Student: What is the starting design, and how does it sit?
The target, a DUF4440 domain-containing protein from Rhodobacterales: MTLDLQEFADEVVDAIRREDVDAYLSLMAVPYQIVTATESRTIEKMEGLADHFATYCKGLRQLGFEDLSHKMISTTLLGPDLAVGIYQTDLYRDDHLYVAPFRSVVTVRRGEDLKWRAVASAHTINHADWTGRMDAVSGSTNI
The starting minibinder: SPEEQARIQQELNNGLFALVGAKIKAEDSSGEEREEAEERARELIVRLYALLERLEESGADPEQVERFREVVEYVIEN

Predicted structure:
């Protein structure tokens, strides 16, 4: 199956818009690695990813977002079953950017079922405090 | 400079997400954990306003500064 990372990113956005945890989990695999400037951690089970998703959706509501987009900046197929994308997240209210755009990296892998799933991400936002049940390690430094 | 503005905006983004996280943790906690989350939220609010002032001083577009201020105030109130 041919990988389209922009289409993958759009499916993630659609799951977030609908707060559809099952759609989100269908795009992900465990163990899942999350990296920021200050920490890295592994989510070992789908339950942890579901909790991560729920907290992220709640956080977006508290920011007052109305819509979001993921725009691929670059994509690189590293081999037949592994790819990396750099993407930008835009958050909108009233059709205007609500916060400064921010960048992330996603690593996707094709499983034996030929489906592409995310296995890792890295973010320029240190959002560990609100994105799941993982211990917050942002320390006092990332504000 | 453009580099300084981008850095301040990154700090604002990080502070906003941390403030949302502190507010969520306060809602989900009680006792000492809740008090700690509420104190962190107050500290973050002070820092966010300081960052907005720095962004203005850096020469950023006044309309963009105002939009960041609106987000900060929305998060504080909700």
């Amino acid at each position: 199956m041919t990988l389209d990372l922009q289409e993958f990113a759009d499916e993630v956005v659609d799951a977030i818009r609908r707060e559809d945890v099952d759609a989100y989990l269908s795009l992900m695999a465990v163990p899942y690695q999350i990296v920021t400037a200050t920490e890295s951690r592994t989510i070992e089970k789908m339950e942890g990813l579901a909790d991560h998703f729920a907290t992220y959706c709640k956080g977006l509501r508290q920011l007052g977002f109305e819509d979001l987009s993921h725009k691929m900046i670059s994509t690189t197929l590293l081999g037949p079953d592994l790819a990396v994308g750099i993407y930008q997240t835009d958050l909108y209210r009233d059709d205007h950017l609500y916060v400064a755009p921010f960048r992330s990296v996603v690593t996707v892998r094709r499983g034996e079922d030929l489906k592409w799933r995310a296995v890792a991400s890295a973010h320029t936002i240190n959002h560990a405090d609100w994105t799941g049940r993982m211990d917050a390690v942002s320390g006092s430094t990332n504000i | 400079s453009p580099e300084e503005q981008a850095r301040i905006q990154q700090e604002l983004n990080n502070g906003l997400f941390a403030l949302v996280g502190a507010k969520i943790k306060a809602e989900d906690s009680s006792g000492e954990e809740r008090e700690e989350a509420e104190e962190r939220a107050r500290e973050l609010i002070v820092r966010l306003y300081a960052l907005l002032e720095r962004l203005e001083e850096s020469g950023a577009d006044p309309e963009q500064v105002e939009r960041f201020r609106e987000v900060v105030e929305y998060v504080i109130e909700n």

Tutor: Binder helix 1 lays Phe17 against target Leu63, Phe102, Ile125 and Trp130, while its Glu27 and Asp28 form salt bridges with target Lys58. Helix 3 meets target Leu63, Tyr98 and Ala100. All structures and binding outcomes here are computer predictions, not measurements.

Student: Quick check on the binder mutant Gln10Trp, Asn14Phe and Arg47Ile: gain, loss or wash?

Tutor: A predicted wash. Hydrogen bonds to the backbone of target Thr124 and Asn126 give way to aromatic packing around Phe102, Thr124 and Ile125, perhaps an even trade.

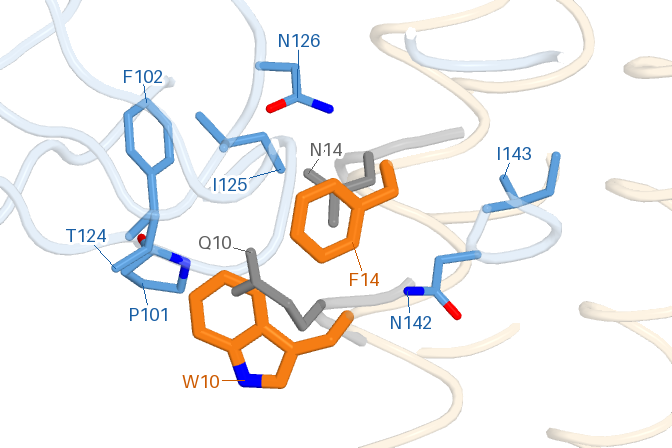
Asn14Phe and Gln10Trp near target Phe102, Thr124 and Ile125, with old side chains gray, new ones orange and target residues blue. Only one of the repeated predictions is pictured each time, with dashes for its possible hydrogen bonds; the text counts only contacts that most of the models share.

Student: Do Leu16Phe, Lys23Ala and Leu44Lys sacrifice binding strength?

Tutor: Yes, predicted strength drops. Binder Phe16 gains packing with target Val99, but Lys44 loses leucine's hydrophobic contact with target Ile143, a possible cause.

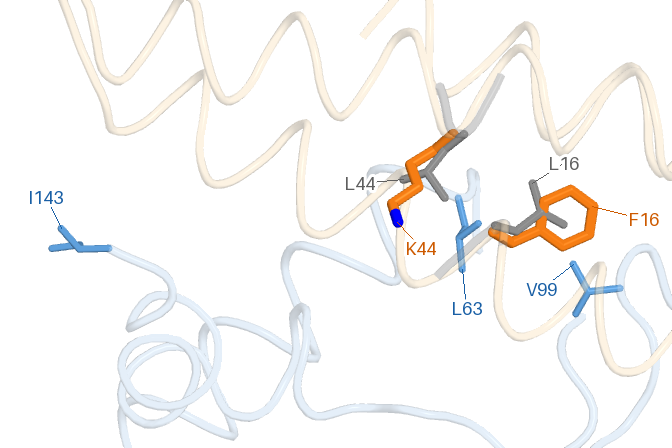
Leu16Phe and Leu44Lys with target Leu63, Val99 and Ile143.

Student: Might Phe68Tyr bind more poorly?

Tutor: No, it should bind better, and becomes the baseline. Phenylalanine simply rested against target Ala100. Tyrosine lies against Val99 and hydrogen-bonds to Ala100's backbone, so the added hydroxyl probably anchors the ring.

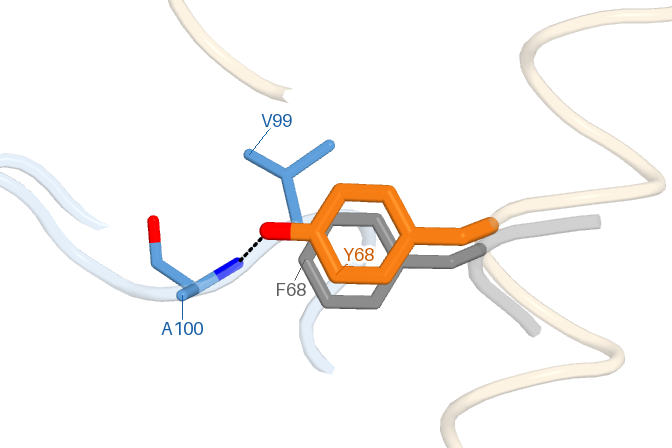
Phe68Tyr with target Val99 and Ala100.

Student: Should Glu36Leu, Arg40Lys and Tyr74Ala count as a downgrade?

Tutor: Yes, a predicted downgrade. Binder positions 36 and 40 let go of target Met134, and alanine seems too short to replace Tyr74 against target Leu63, Gly64 and Arg93.

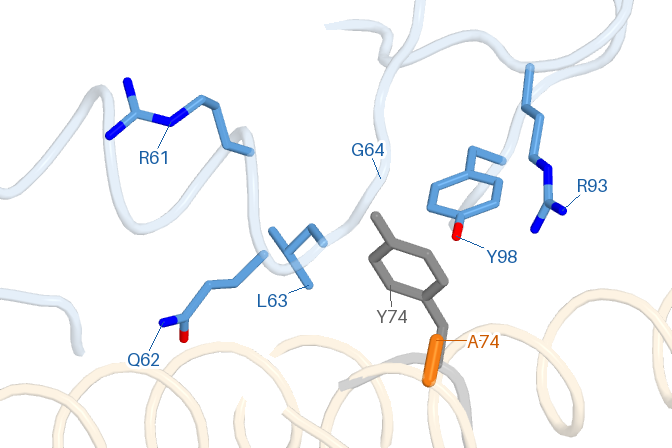
Tyr74Ala with target Leu63, Gly64 and Arg93.

Student: Phe17Met, Lys25Ile and Asp28Asn: gain, loss or wash?

Tutor: A computed loss. Binder Met17 keeps the ring's partners, but neutral Asn28 gives up the salt bridge to target Lys58, and position 25 leaves target Met134. Any of the three could contribute.

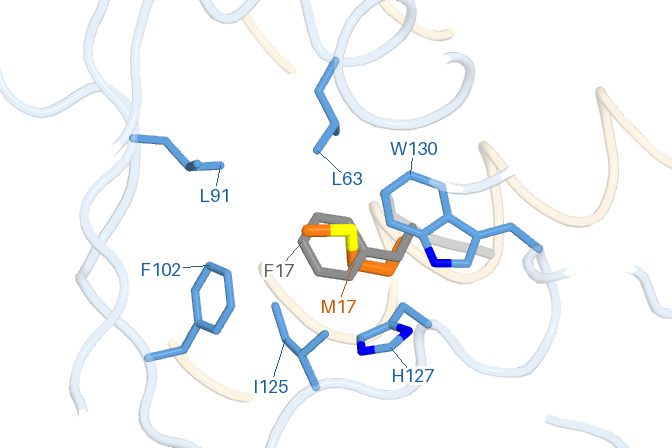
Phe17Met among target Leu63, Phe102, Ile125 and Trp130.

Student: Do Glu36Gly, Arg47Gln and Tyr74Phe cost binding strength?

Tutor: No, predicted strength holds, and the baseline stays. Binder Phe74 keeps tyrosine's contacts and adds target Gln62, suggesting the hydroxyl is dispensable. The helix 2 substitutions shed contacts without evident cost.

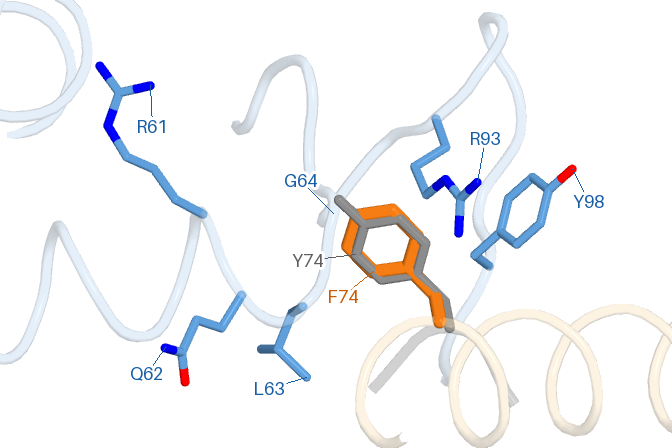
Tyr74Phe with target Gln62, Leu63, Gly64 and Arg93.

Student: Might Gly21Ala, Tyr68Gln and Val71Thr bind more poorly?

Tutor: Yes, poorer binding is expected. Binder Thr71 adds a hydrogen bond to target Tyr98's backbone, but Gln68 loses tyrosine's packing and its bond to target Ala100, which probably matters more.

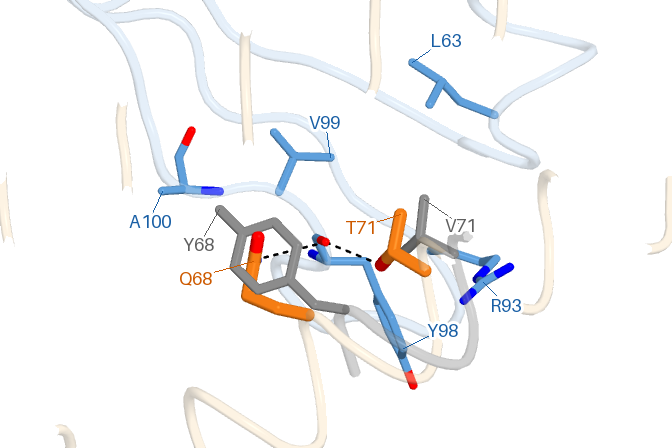
Val71Thr and Tyr68Gln with target Tyr98, Val99 and Ala100.

Student: Is the mutant with Gly21Tyr, Asp28Arg and Val71Thr a downgrade?

Tutor: No, a predicted upgrade, and all three carry forward. Where glycine had no side chain, binder Tyr21 lies against target Thr55 and Trp130, plausibly filling empty space. Arg28 forfeits the salt bridge to target Lys58, and Thr71 hydrogen-bonds to target Arg93. The binder also resettles, so credit is hard to divide.

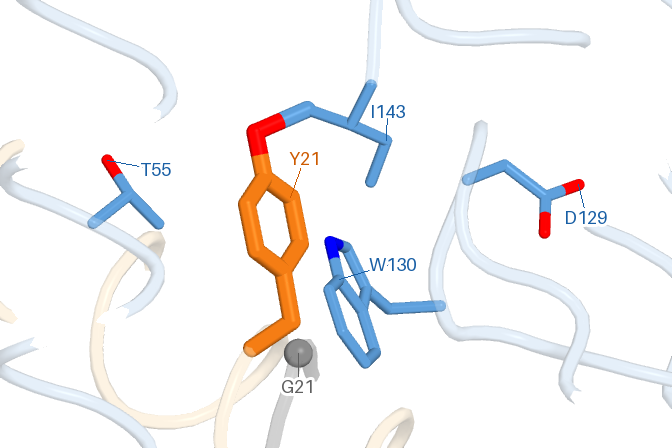
Gly21Tyr with target Thr55, Asp129 and Trp130.

Student: Gln9Glu, Tyr74Ile and Val75Ala: gain, loss or wash?

Tutor: A large predicted gain, giving a new baseline. Binder Glu9 still meets target Ala100, Ile74 fits against target Leu63 and Arg93, and Ala75 only grazes Leu63. Smaller side chains may let helix 3 seat better: binder Glu70 now hydrogen-bonds to target Tyr98, and binder Asn78 to target Gln62's backbone. No substitution is isolated, though.

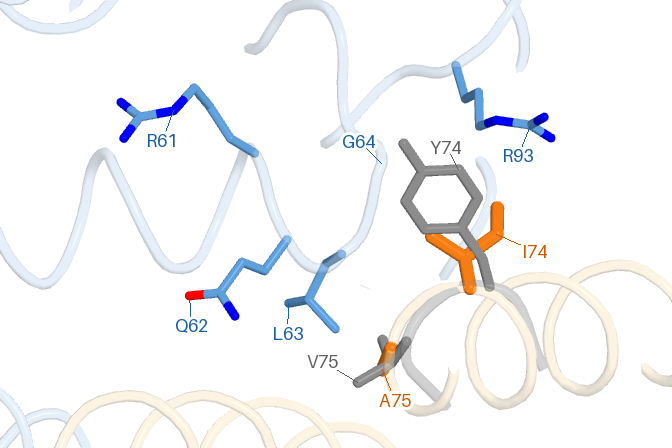
Tyr74Ile and Val75Ala with target Gln62, Leu63 and Arg93.

Student: Does Arg67Gln sacrifice strength?

Tutor: Yes, the model predicts so. Arginine lay against target Tyr98, which glutamine merely brushes, and binder Glu70 loses its hold on that tyrosine too. The long arginine may help organize this patch.

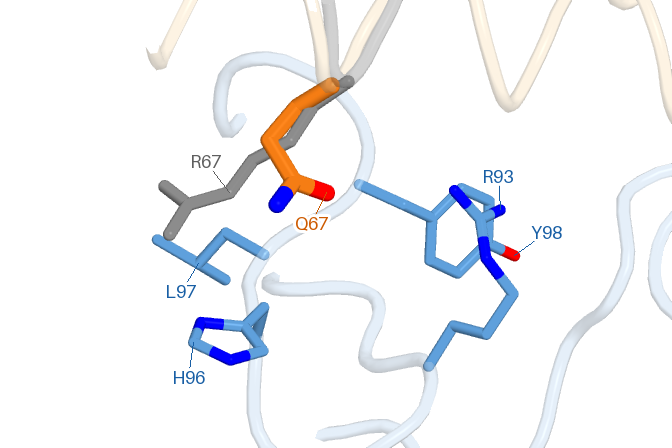
Arg67Gln with target Arg93, His96 and Tyr98.

Student: Might Tyr21Asn, Arg47Tyr and Tyr68Ile bind more poorly?

Tutor: Yes, much poorer binding is expected. Binder Asn21 loses target Trp130, Ile68 loses target Val99 and Ala100, and the binder moves. Position 47 is off the interface either way, so the two missing rings are the likely cause.

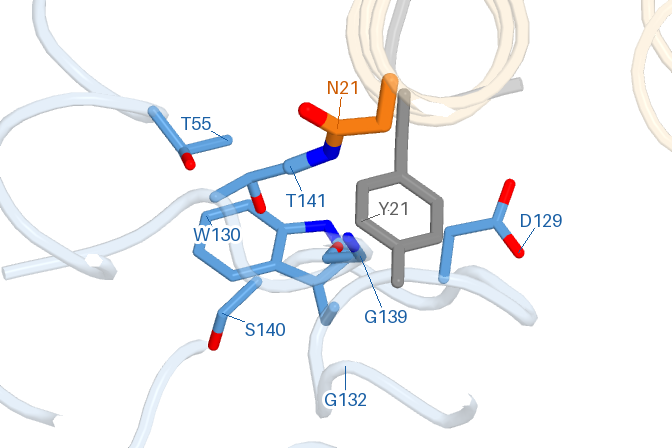
Tyr21Asn with target Thr55, Asp129 and Trp130.

Student: Are Leu16Ile, Tyr21Glu and Asn78Pro a downgrade?

Tutor: Yes, a large one in the predictions. Binder Ile16 keeps target Leu63, but Glu21 loses the ring's packing and brings negative charge near target Asp129, which may repel it. Pro78 drops the hydrogen bond to target Gln62.

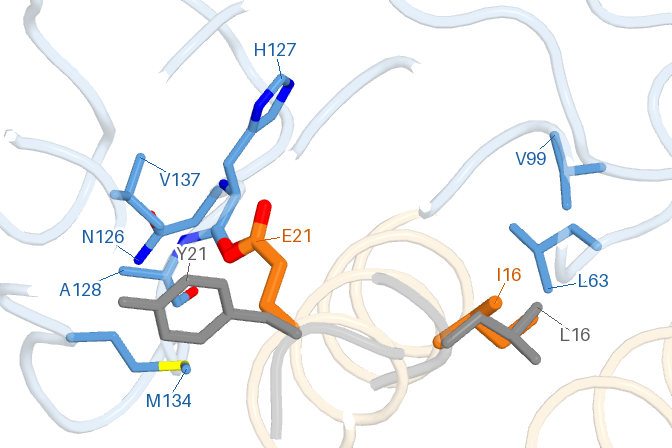
Tyr21Glu and Leu16Ile with target Leu63, His127 and Ala128.

Student: Gln10Leu, Tyr21Phe and Arg40Glu: gain, loss or wash?

Tutor: A predicted loss. Binder Phe21 keeps target Thr55 and Trp130 but loses Asp129, and Leu10's side chain cannot hydrogen-bond to target Thr124. A salt bridge from binder Arg28 to target Asp51 also disappears. Polar groups may matter here, though the effects cannot be separated.

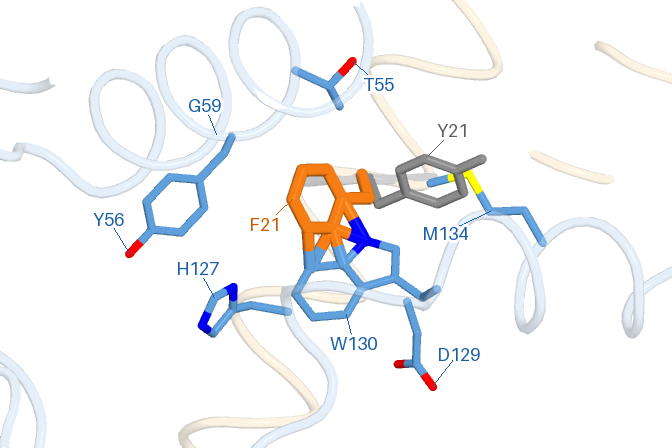
Tyr21Phe with target Thr55, His127, Trp130 and Met134.

Student: Do Glu9Ile, Asn14Ala and Arg67Phe sacrifice strength?

Tutor: Yes, predicted strength falls sharply. Binder Ile9 leaves target Ala100, and Ala14 loses the bond to target Asn126. Phe67 does meet target Tyr98, yet binder Glu70's bond there vanishes, so packing alone may not replace arginine.

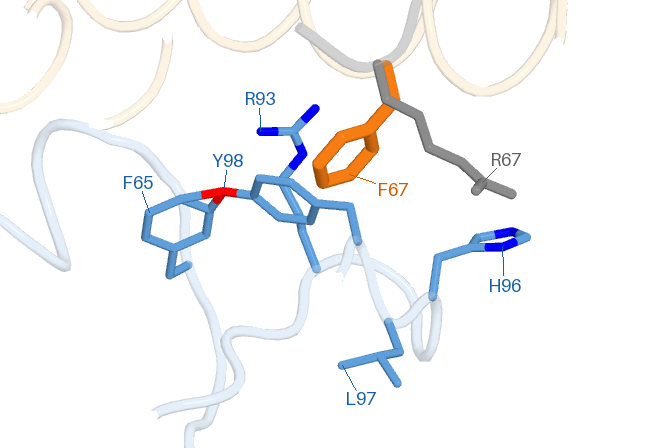
Arg67Phe with target Arg93 and Tyr98.

Student: Might Asn14Arg bind more poorly?

Tutor: No, binding should be similar, so the baseline keeps asparagine. Arginine stays against target Ile125 and hydrogen-bonds to the backbone of Thr124 instead of Asn126, apparently an equivalent arrangement.

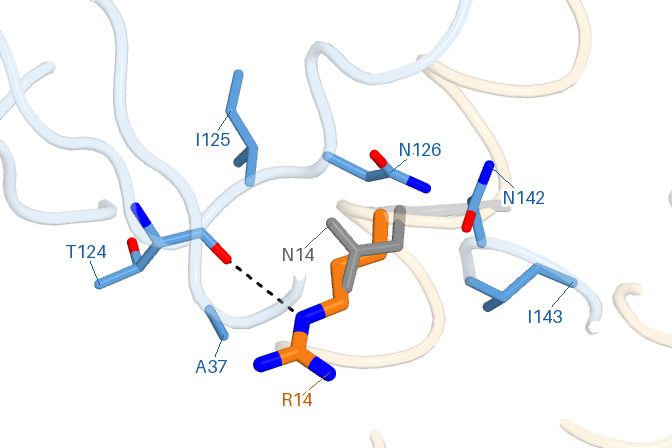
Asn14Arg with target Thr124, Ile125 and Asn126.

Student: Is Phe17Tyr a downgrade?

Tutor: Yes, a steep predicted downgrade. Phenylalanine nestles among target Leu60, Leu63, Leu91, Phe102, Ile125 and Trp130, whereas tyrosine loses Leu60, Leu91 and Trp130. This hydrophobic pocket probably offers a hydroxyl neither room nor a partner.

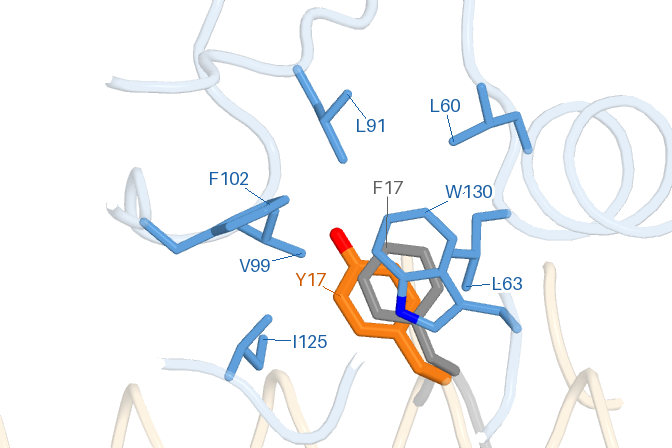
Phe17Tyr among target Leu60, Leu63, Leu91, Phe102, Ile125 and Trp130.

Student: Asn14His, Arg47Asp and Gln64Leu: gain, loss or wash?

Tutor: A large computed loss. Binder His14 keeps the bond to target Asn126 but leaves Ile125, while positions 47 and 64 had little contact to lose. Binder Gln10 and Glu70 lose their hydrogen bonds to the target too, for reasons the contacts don't reveal.

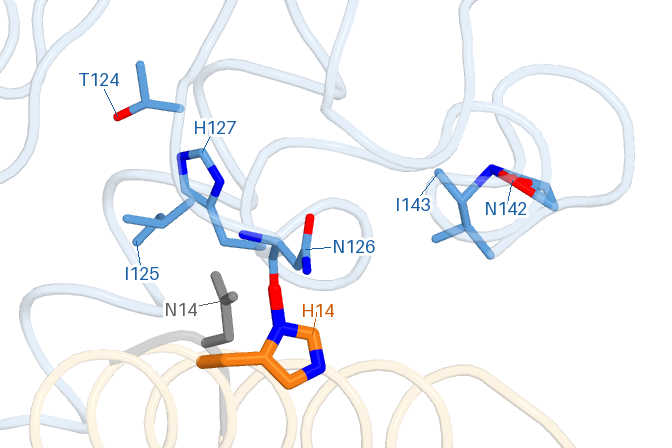
Asn14His with target Thr124, Ile125 and Asn126.

Student: Which design comes out best?

Tutor: The one carrying Gln9Glu, Gly21Tyr, Asp28Arg, Phe68Tyr, Val71Thr, Tyr74Ile and Val75Ala, predicted to bind far better than the start, with a confidently modelled interface.
Its sequence: SPEEQARIEQELNNGLFALVYAKIKAERSSGEEREEAEERARELIVRLYALLERLEESGADPEQVERYRETVEIAIEN

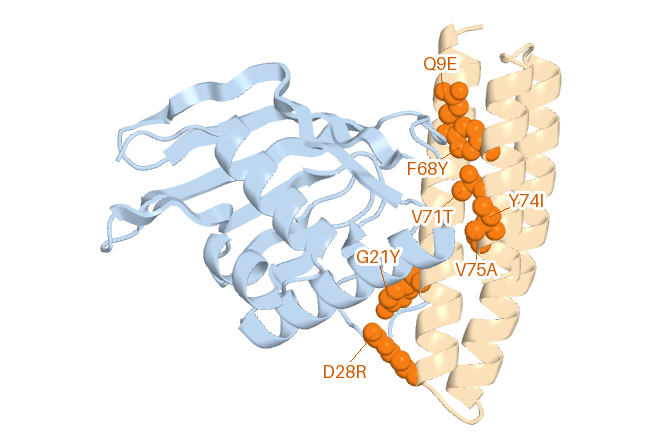
The final complex, with the target pale blue, the binder pale orange and side chains that differ from the start as orange spheres.

Student: So what does this target want from a binder?

Tutor: The predictions favor phenylalanine at binder position 17, in the hydrophobic pocket, and tyrosine at 68, where a hydroxyl can reach target Ala100's backbone. They favor binder Arg67 and Glu70 against target Tyr98, and tolerate asparagine or arginine at 14, each bonding to the target's backbone.

From grouped substitutions, and so less certainly, they favor binder Tyr21 against target Trp130, and Ile74 with a small Ala75 beside target Leu63. In the best model, binder Glu27 and Arg28 also pair with target Lys58 and Asp51.

They argue against a hydroxyl at binder position 17, shortening Arg67 to glutamine, and combinations that remove the rings at 21 or 68 or break Glu70's bond to target Tyr98.